Nanobody substitutions against 11788_t:CDS:1

The target was 11788_t:CDS:1, a protein of the fungus Acaulospora morrowiae, or possibly one domain of it. The site consisted of helix and loop residues near the start of the chain, together with a largely helical stretch much further along.

Target sequence: MDTPRIRNVIENITLRAILFNSVPNSNAVFDAIRESGRWSRHDTRFMGHHAFATAVRMEAGTLLNETDSRTLRYASSILWKEVPPQSKQNYIDCAQQVHFNICRRYRPM

Starting binder, a 113-residue nanobody: EVQLVESGGGVVQPGGSLRLSCVASRITGNLLIVAWYRQTPGNQRDWLATIFGGGNIFYADSVKGRFTVSRDNAKNTVYLQMNSLRPEDTALYYCRDGISDYWGQGTLVTVSS

This is the structural model for those sequences.
């Protein structure tokens, strides 16, 4: 595990109050998931920690040029455990909206 | 391997104040995530506050306004300042490193007349 890269993501993300204090933009999260090509309505329910990990990936890519999925997954997992309950709820609410949009796109025939 | 030691607990009268310390050793770099918890017998540990390396601090509603977290990176120390203490604040207080998920041994706070 690359501890210095994980610590760099954590340190710089925690400087950005946006991930802890603001409501995530569910349309931006949905667009990021759609562009990844890795989702369908039948895979797994899109959860709060998925929305949070997406936000960390977007922020780390933009500000740190960090795109390594292993590094981002570990950093997001550590950070998610420490997100305050109210902020966690904001990501859970965001994920419900994203999940609705995923299901609507893949409407049953 | 990180080690955390809490200190500053003791016996204090209602309305009093205490400052707890959480000192880290065997670390490389700054403490990035430190959380304070407390536990009474027979109950789960209650989250109180978390301080992040970027300076953001979050508090549980039950202690907001009475407890304050601060840190001194030069000493690898995080503090919990507890004011307006009540008998209900009697507990074993822990700090926790969010990176390693290591807990200290705890420091006892007793609020009693």
């Amino acid at each position: 595990m690359d501890t210095p890269r994980i610590r760099n993501v954590i340190e710089n993300i925690t400087l950005r109050a946006i991930l802890f204090n603001s409501v995530p933009n569910s349309n931006a999260v949905f667009d990021a998931i759609r562009e990844s090509g890795r989702w369908s309505r039948h895979d797994t329910r899109f959860m709060g920690h998925h929305a949070f990990a997406t936000a960390v990936r977007m922020e780390a890519g933009t500000l740190l040029n960090e795109t390594d999925s292993r590094t981002l997954r570990y950093a997001s997992s550590i950070l998610w455990k420490e997100v305050p309950p109210q902020s966690k709820q904001n990501y859970i609410d965001c994920a419900q909206q994203v999940h609705f949009n995923i299901c609507r796109r893949y409407r049953p025939m | 391997e990180v080690q955390l030691v809490e200190s500053g607990g003791g016996v204090v009268q209602p309305g009093g104040s205490l400052r707890l310390s959480c000192v880290a050793s065997r670390i490389t770099g700054n403490l990035l995530i430190v959380a304070w918890y407390r536990q009474t017998p027979g109950n789960q540990r209650d989250w109180l506050a978390t301080i992040f390396g970027g300076g953001n601090i979050f508090y549980a509603d039950s202690v907001k306004g009475r407890f304050t977290v601060s840190r001194d990176n030069a000493k690898n120390t995080v503090y919990l300042q507890m004011n307006s203490l009540r008998p209900e604040d009697t507990a074993l207080y822990y700090c926790r490193d969010g990176i390693s998920d290591y807990w200290g041994q705890g420091t006892l706070v007793t609020v009693s007349s």

Numbering runs sequentially along each chain and follows no antibody scheme. All structures and binding outcomes were computed, not measured.

1. The first mutant was F52->M + F58->W, both in the binder's CDR2. F52 had rested against target T14, F20 and E82, and F58 against target F20, N21 and P84. The complex was predicted to be about as tight as the starting one, so the starting design stayed. Both new side chains kept the same partners, suggesting that this largely nonpolar patch tolerated some change in shape.

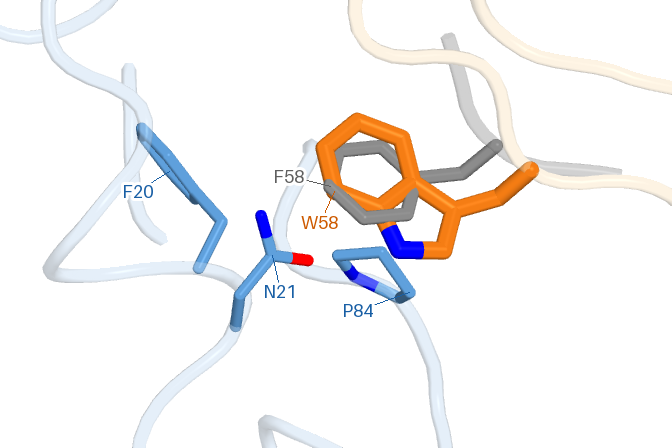
Binder F58->W is shown with the old side chain in gray, the new one in orange, and target F20, N21 and P84 in blue. The close-ups each come from a single predicted structure, whose polar contacts are dashed; the text follows the consensus of the predictions, so the two can differ.

2. F52->Y + G53->A added a hydroxyl to the ring lying on target T14, F20 and E82, and a methyl to a glycine that grazed target T14. This form was predicted to perform better and became the best design so far. Y52 kept those contacts, reached target L19 and P84, and hydrogen-bonded to the backbone of target E82, while A53 only brushed target T14 and L15. The new bond may have outweighed one lost between binder N56 and target T14, but neither substitution was tested alone.

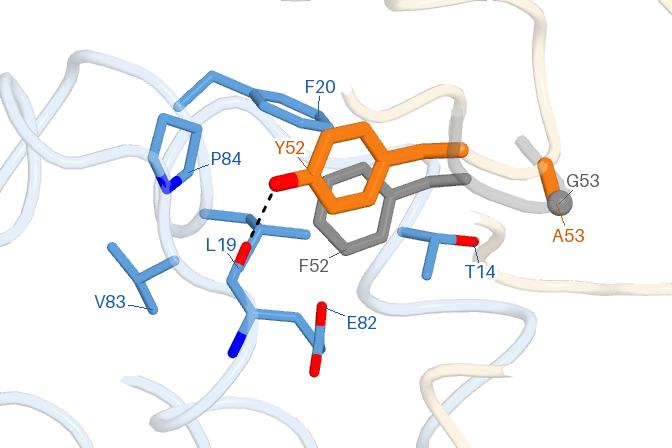
Binder F52->Y + G53->A is shown with target T14, L19, F20, E82, V83 and P84.

3. T28->K + L32->P changed CDR1, where T28 had lightly touched target R7 and L32 had lain against target R7, I10 and E11. The pair severely compromised predicted affinity and was dropped. No reliable binding arrangement emerged. Lysine may have been repelled by target R7, or proline may have distorted the loop.

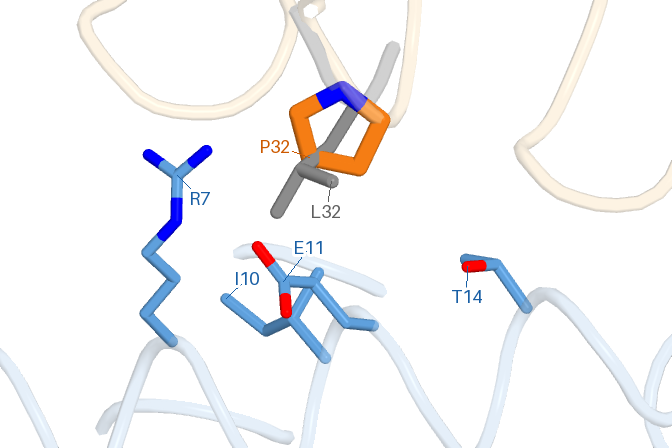
Binder L32->P is shown with target R7, I10, E11 and T14.

4. A53->P replaced the alanine that skimmed target T14 and L15. It was predicted to make the binder looser than the best design so far, and alanine stayed. Proline sat against target E11, T14 and L15, while binder I33 lost contact with target T14. The rigid ring may have gained its own contacts at the expense of the surrounding fit.

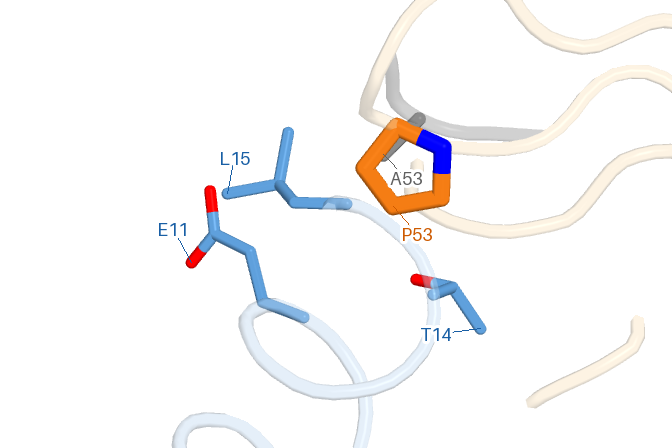
Binder A53->P is shown with target E11, T14 and L15.

5. L32->E put an acid in place of the leucine touching target R7, I10 and E11. The modelled interface became much weaker, so leucine was retained. The binder could not be placed with confidence. Although target R7 offered an opposite charge, a carboxylate probably suited neither the target's nonpolar I10 nor its acidic E11.

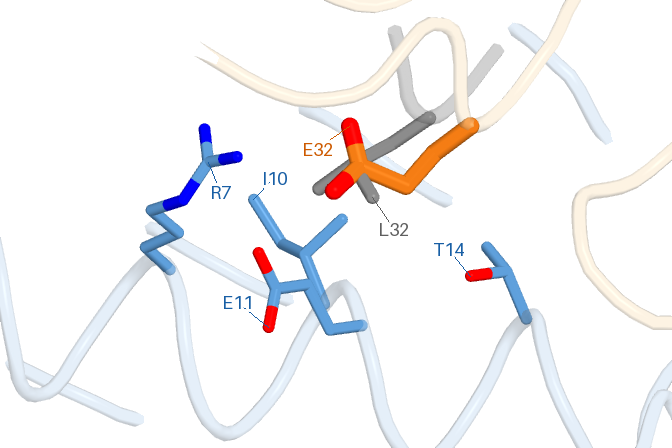
Binder L32->E is shown with target R7, I10, E11 and T14.

6. G54->R + F58->N replaced a glycine at the edge of target L15 and a ring resting on target F20 and P84. The complex was predicted to form far less readily, and the mutant was set aside. Its contacts were too uncertain to read. Crowding by arginine and loss of the ring's hydrophobic cover were both plausible causes.

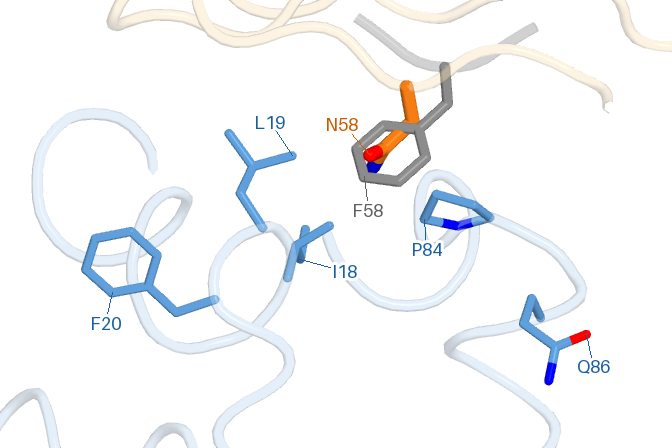
Binder F58->N is shown with target I18, L19, F20, P84 and Q86.

7. R96->K exchanged the CDR3 arginine that formed a salt bridge with target E82. The complex was predicted to be tighter than with the best design so far, and K96 was carried forward. Lysine kept the bridge, and binder D101 gained another with target K81, though it also approached the like charge of target E82. The smaller cation may have fitted this cluster of charges more comfortably.

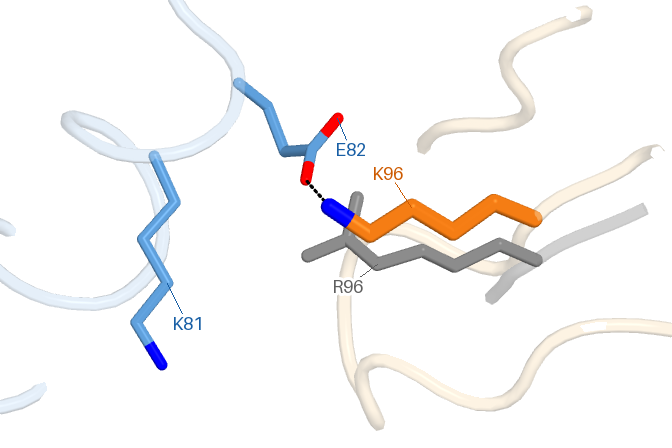
Binder R96->K is shown with target K81 and E82.

8. Y52->L + F58->Y altered two rings that both touched target F20 and P84. Y52 had also contacted target T14 and bonded to the backbone of target E82. This form performed far worse in the prediction and was not kept. With no dependable model of the complex, losing the ring and hydrogen bond at binder position 52 was only a possible explanation, and the effect of Y58 was unresolved.

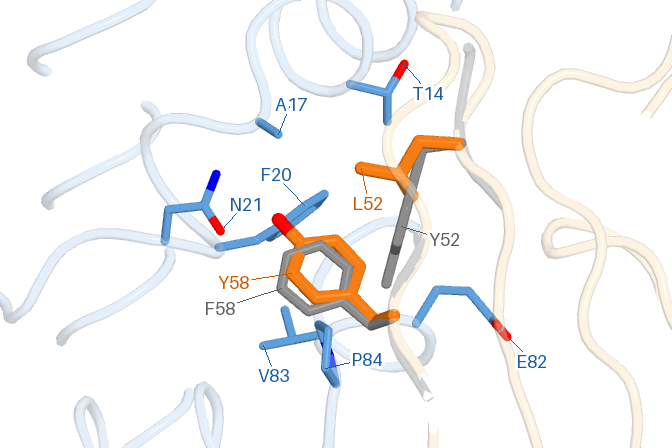
Binder Y52->L + F58->Y is overlaid on the earlier pose, with target T14, A17, F20, N21, E82, V83 and P84.

9. L32->R + Y52->N replaced the leucine on target R7, I10 and E11 and the tyrosine on target T14, F20, E82 and P84. Computed affinity fell sharply, and both substitutions were discarded. The binder's position was left uncertain. Arginine may have been repelled by target R7, and asparagine was probably too short to stand in for tyrosine.

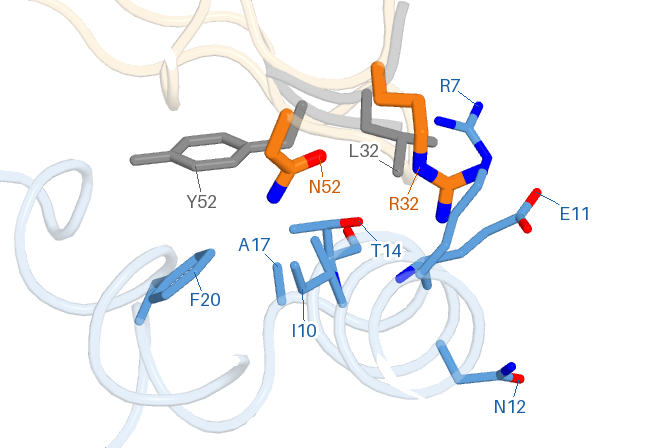
Binder L32->R + Y52->N is overlaid on the earlier pose, with target R7, I10, E11, N12, T14, A17 and F20.

10. Y52->L alone removed the ring that touched target T14, F20 and P84 and the hydroxyl bonded to target E82. It was predicted to make a much looser binder, so Y52 stayed. No trustworthy pose was found. This substitution was enough for a large loss without F58->Y, probably because leucine lacks both tyrosine's reach and its hydroxyl.

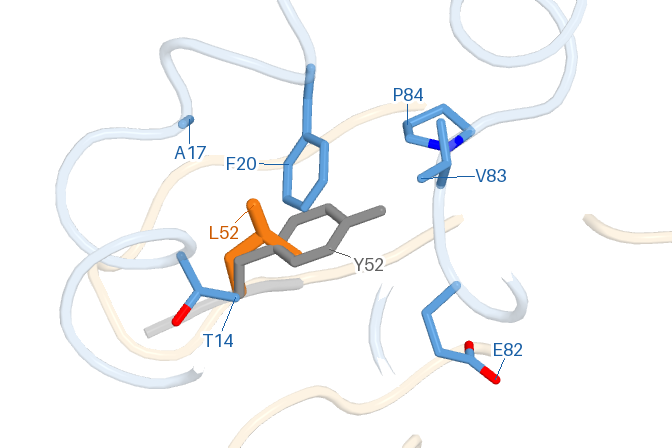
Binder Y52->L is overlaid on the earlier pose, with target T14, A17, F20, E82, V83 and P84.

11. L32->Y + N56->D changed the leucine against target R7, I10 and E11 and an asparagine that grazed target T14, L15 and R16. The predicted interface became stronger, making this the best design so far. Y32 kept leucine's partners, binder D56 and Y52 met target A17, and binder A53 settled onto target T14 with a hydrogen bond between backbones. Binder N30 lost its bond to target R7, and Y52 its contact with target P84. Closer seating of CDR2 may explain the gain, which could not be assigned to either substitution.

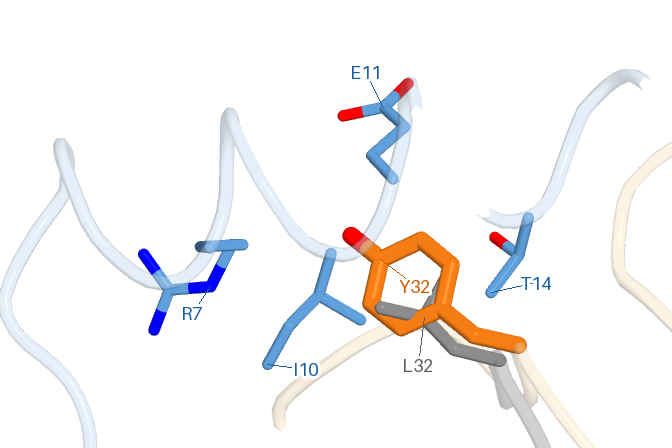
Binder L32->Y is shown with target R7, I10, E11 and T14.

12. A35->V + A53->E enlarged two alanines, the first scarcely reaching target E82 and the second pressed against and bonded to target T14. The complex was expected to form much less readily, and both alanines were retained. The modelling gave no clear placement. Glutamate may have been too bulky or too near target E11, and valine may have added crowding.

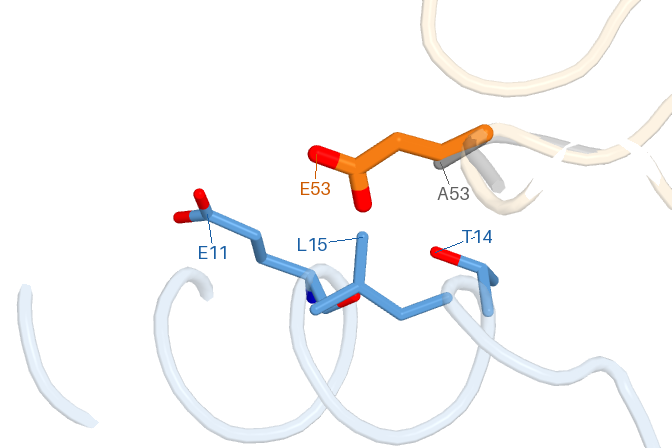
Binder A53->E is overlaid on the earlier pose, with target E11, T14 and L15.

13. K96->R put arginine back in place of the lysine paired with target E82. The complex was predicted to be far looser than with the best design so far, so lysine stayed. The salt bridge survived, but binder A53 lost its backbone bond to target T14, and binder D101 was no longer near target E82. As in mutant 7, shape seemed to matter beyond charge, though the contacts did not fully explain so large a loss.

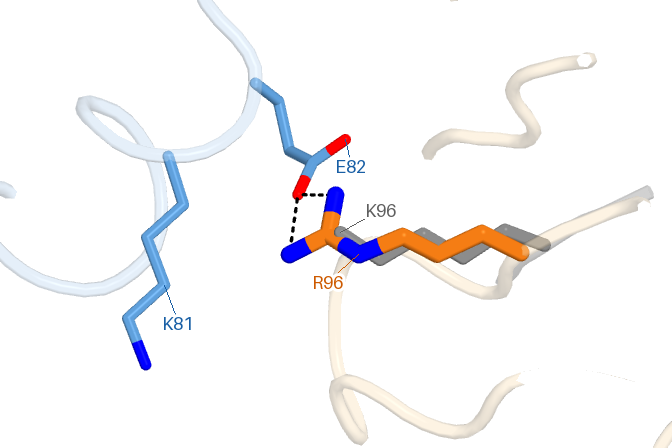
Binder K96->R is shown with target K81 and E82.

14. Y32->N swapped the ring lying across target R7, I10 and E11 for a short amide. This form was predicted to perform far worse and was dropped. N32 made no lasting contact with the target, the binder shifted, and its A53 lost the bond to target T14. A sizeable side chain here apparently helped hold the whole nanobody in position.

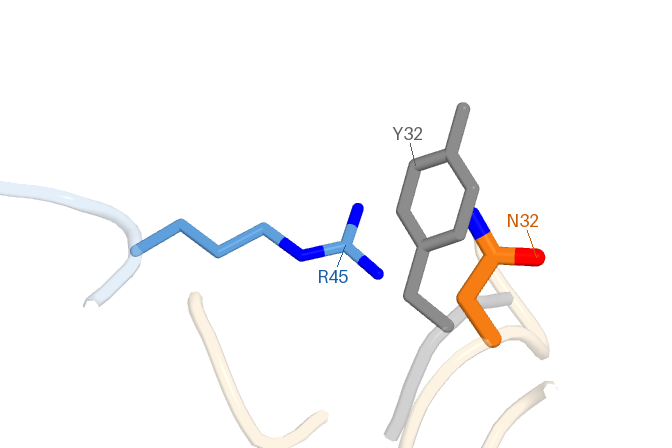
Binder Y32->N is shown with target R45, the previous binder being overlaid on the mutant's pose.

15. Y32->M + G54->T replaced the tyrosine on target R7, I10 and E11 and a glycine whose backbone bonded to that of target T14. Predicted affinity suffered heavily, and neither was kept. M32 lay against target E11, T14 and L15, and T54 against target L15. Binder A53 lost its hold on target T14, and binder Y52 traded target A17 for P84. Methionine's move off target R7 and I10, or threonine's disturbance of CDR2, could have been responsible.

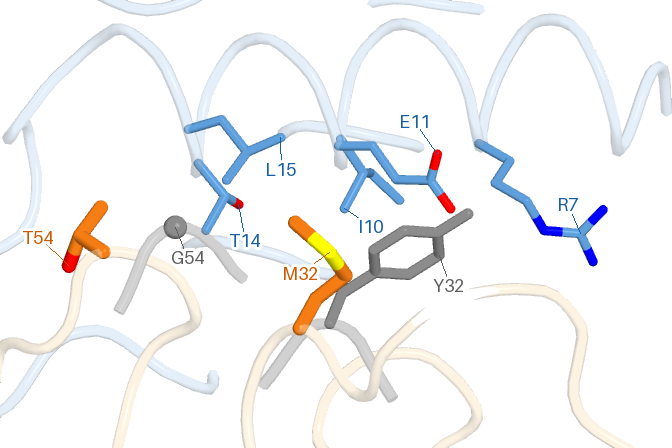
Binder Y32->M + G54->T is shown with target R7, I10, E11, T14 and L15.

16. Y32->G + Y52->H changed one tyrosine touching target R7, I10 and E11 and another touching target T14, A17 and F20 and bonded to target E82. The pair was predicted to make the binder far looser and was not adopted. No convincing complex emerged. Glycine left no side chain to cover the helix, and histidine may have fallen short of the backbone of target E82.

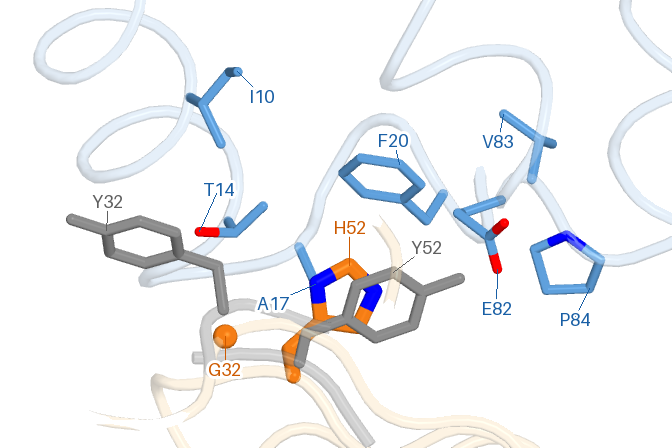
Binder Y32->G + Y52->H is overlaid on the earlier pose, with target I10, T14, A17, F20, E82, V83 and P84.

The best design overall was mutant 11, carrying L32->Y + F52->Y + G53->A + N56->D + R96->K. It was predicted to bind far better than the start, with moderate confidence in its modelled interface.

Final sequence: EVQLVESGGGVVQPGGSLRLSCVASRITGNLYIVAWYRQTPGNQRDWLATIYAGGDIFYADSVKGRFTVSRDNAKNTVYLQMNSLRPEDTALYYCKDGISDYWGQGTLVTVSS

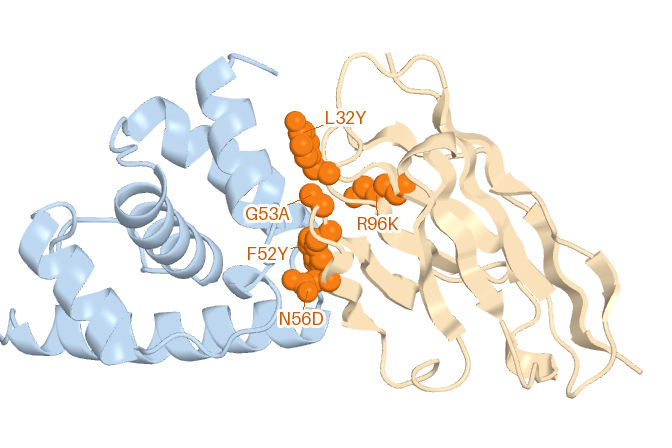
The final complex is shown with the target in pale blue, the binder in pale orange, and side chains that differ from the start as orange spheres.

The predictions favored three main anchors on the binder. Position 32 called for a large, mostly nonpolar side chain across target R7, I10 and E11, with leucine serviceable and tyrosine present in the best design. Position 52 suited tyrosine, which covered target T14, A17 and F20 while bonding to the backbone of target E82. Position 96 favored lysine over arginine for the salt bridge to target E82.

Around these, the favored binder kept small A53 and G54 against the backbone of target T14, D56 beside target A17, and an aromatic residue at 58 over target F20 and P84, although most of that evidence came from paired substitutions. The clearest things to avoid in the binder, each predicted to weaken binding on its own, were glutamate or asparagine at 32, leucine at 52, proline at 53 and arginine at 96.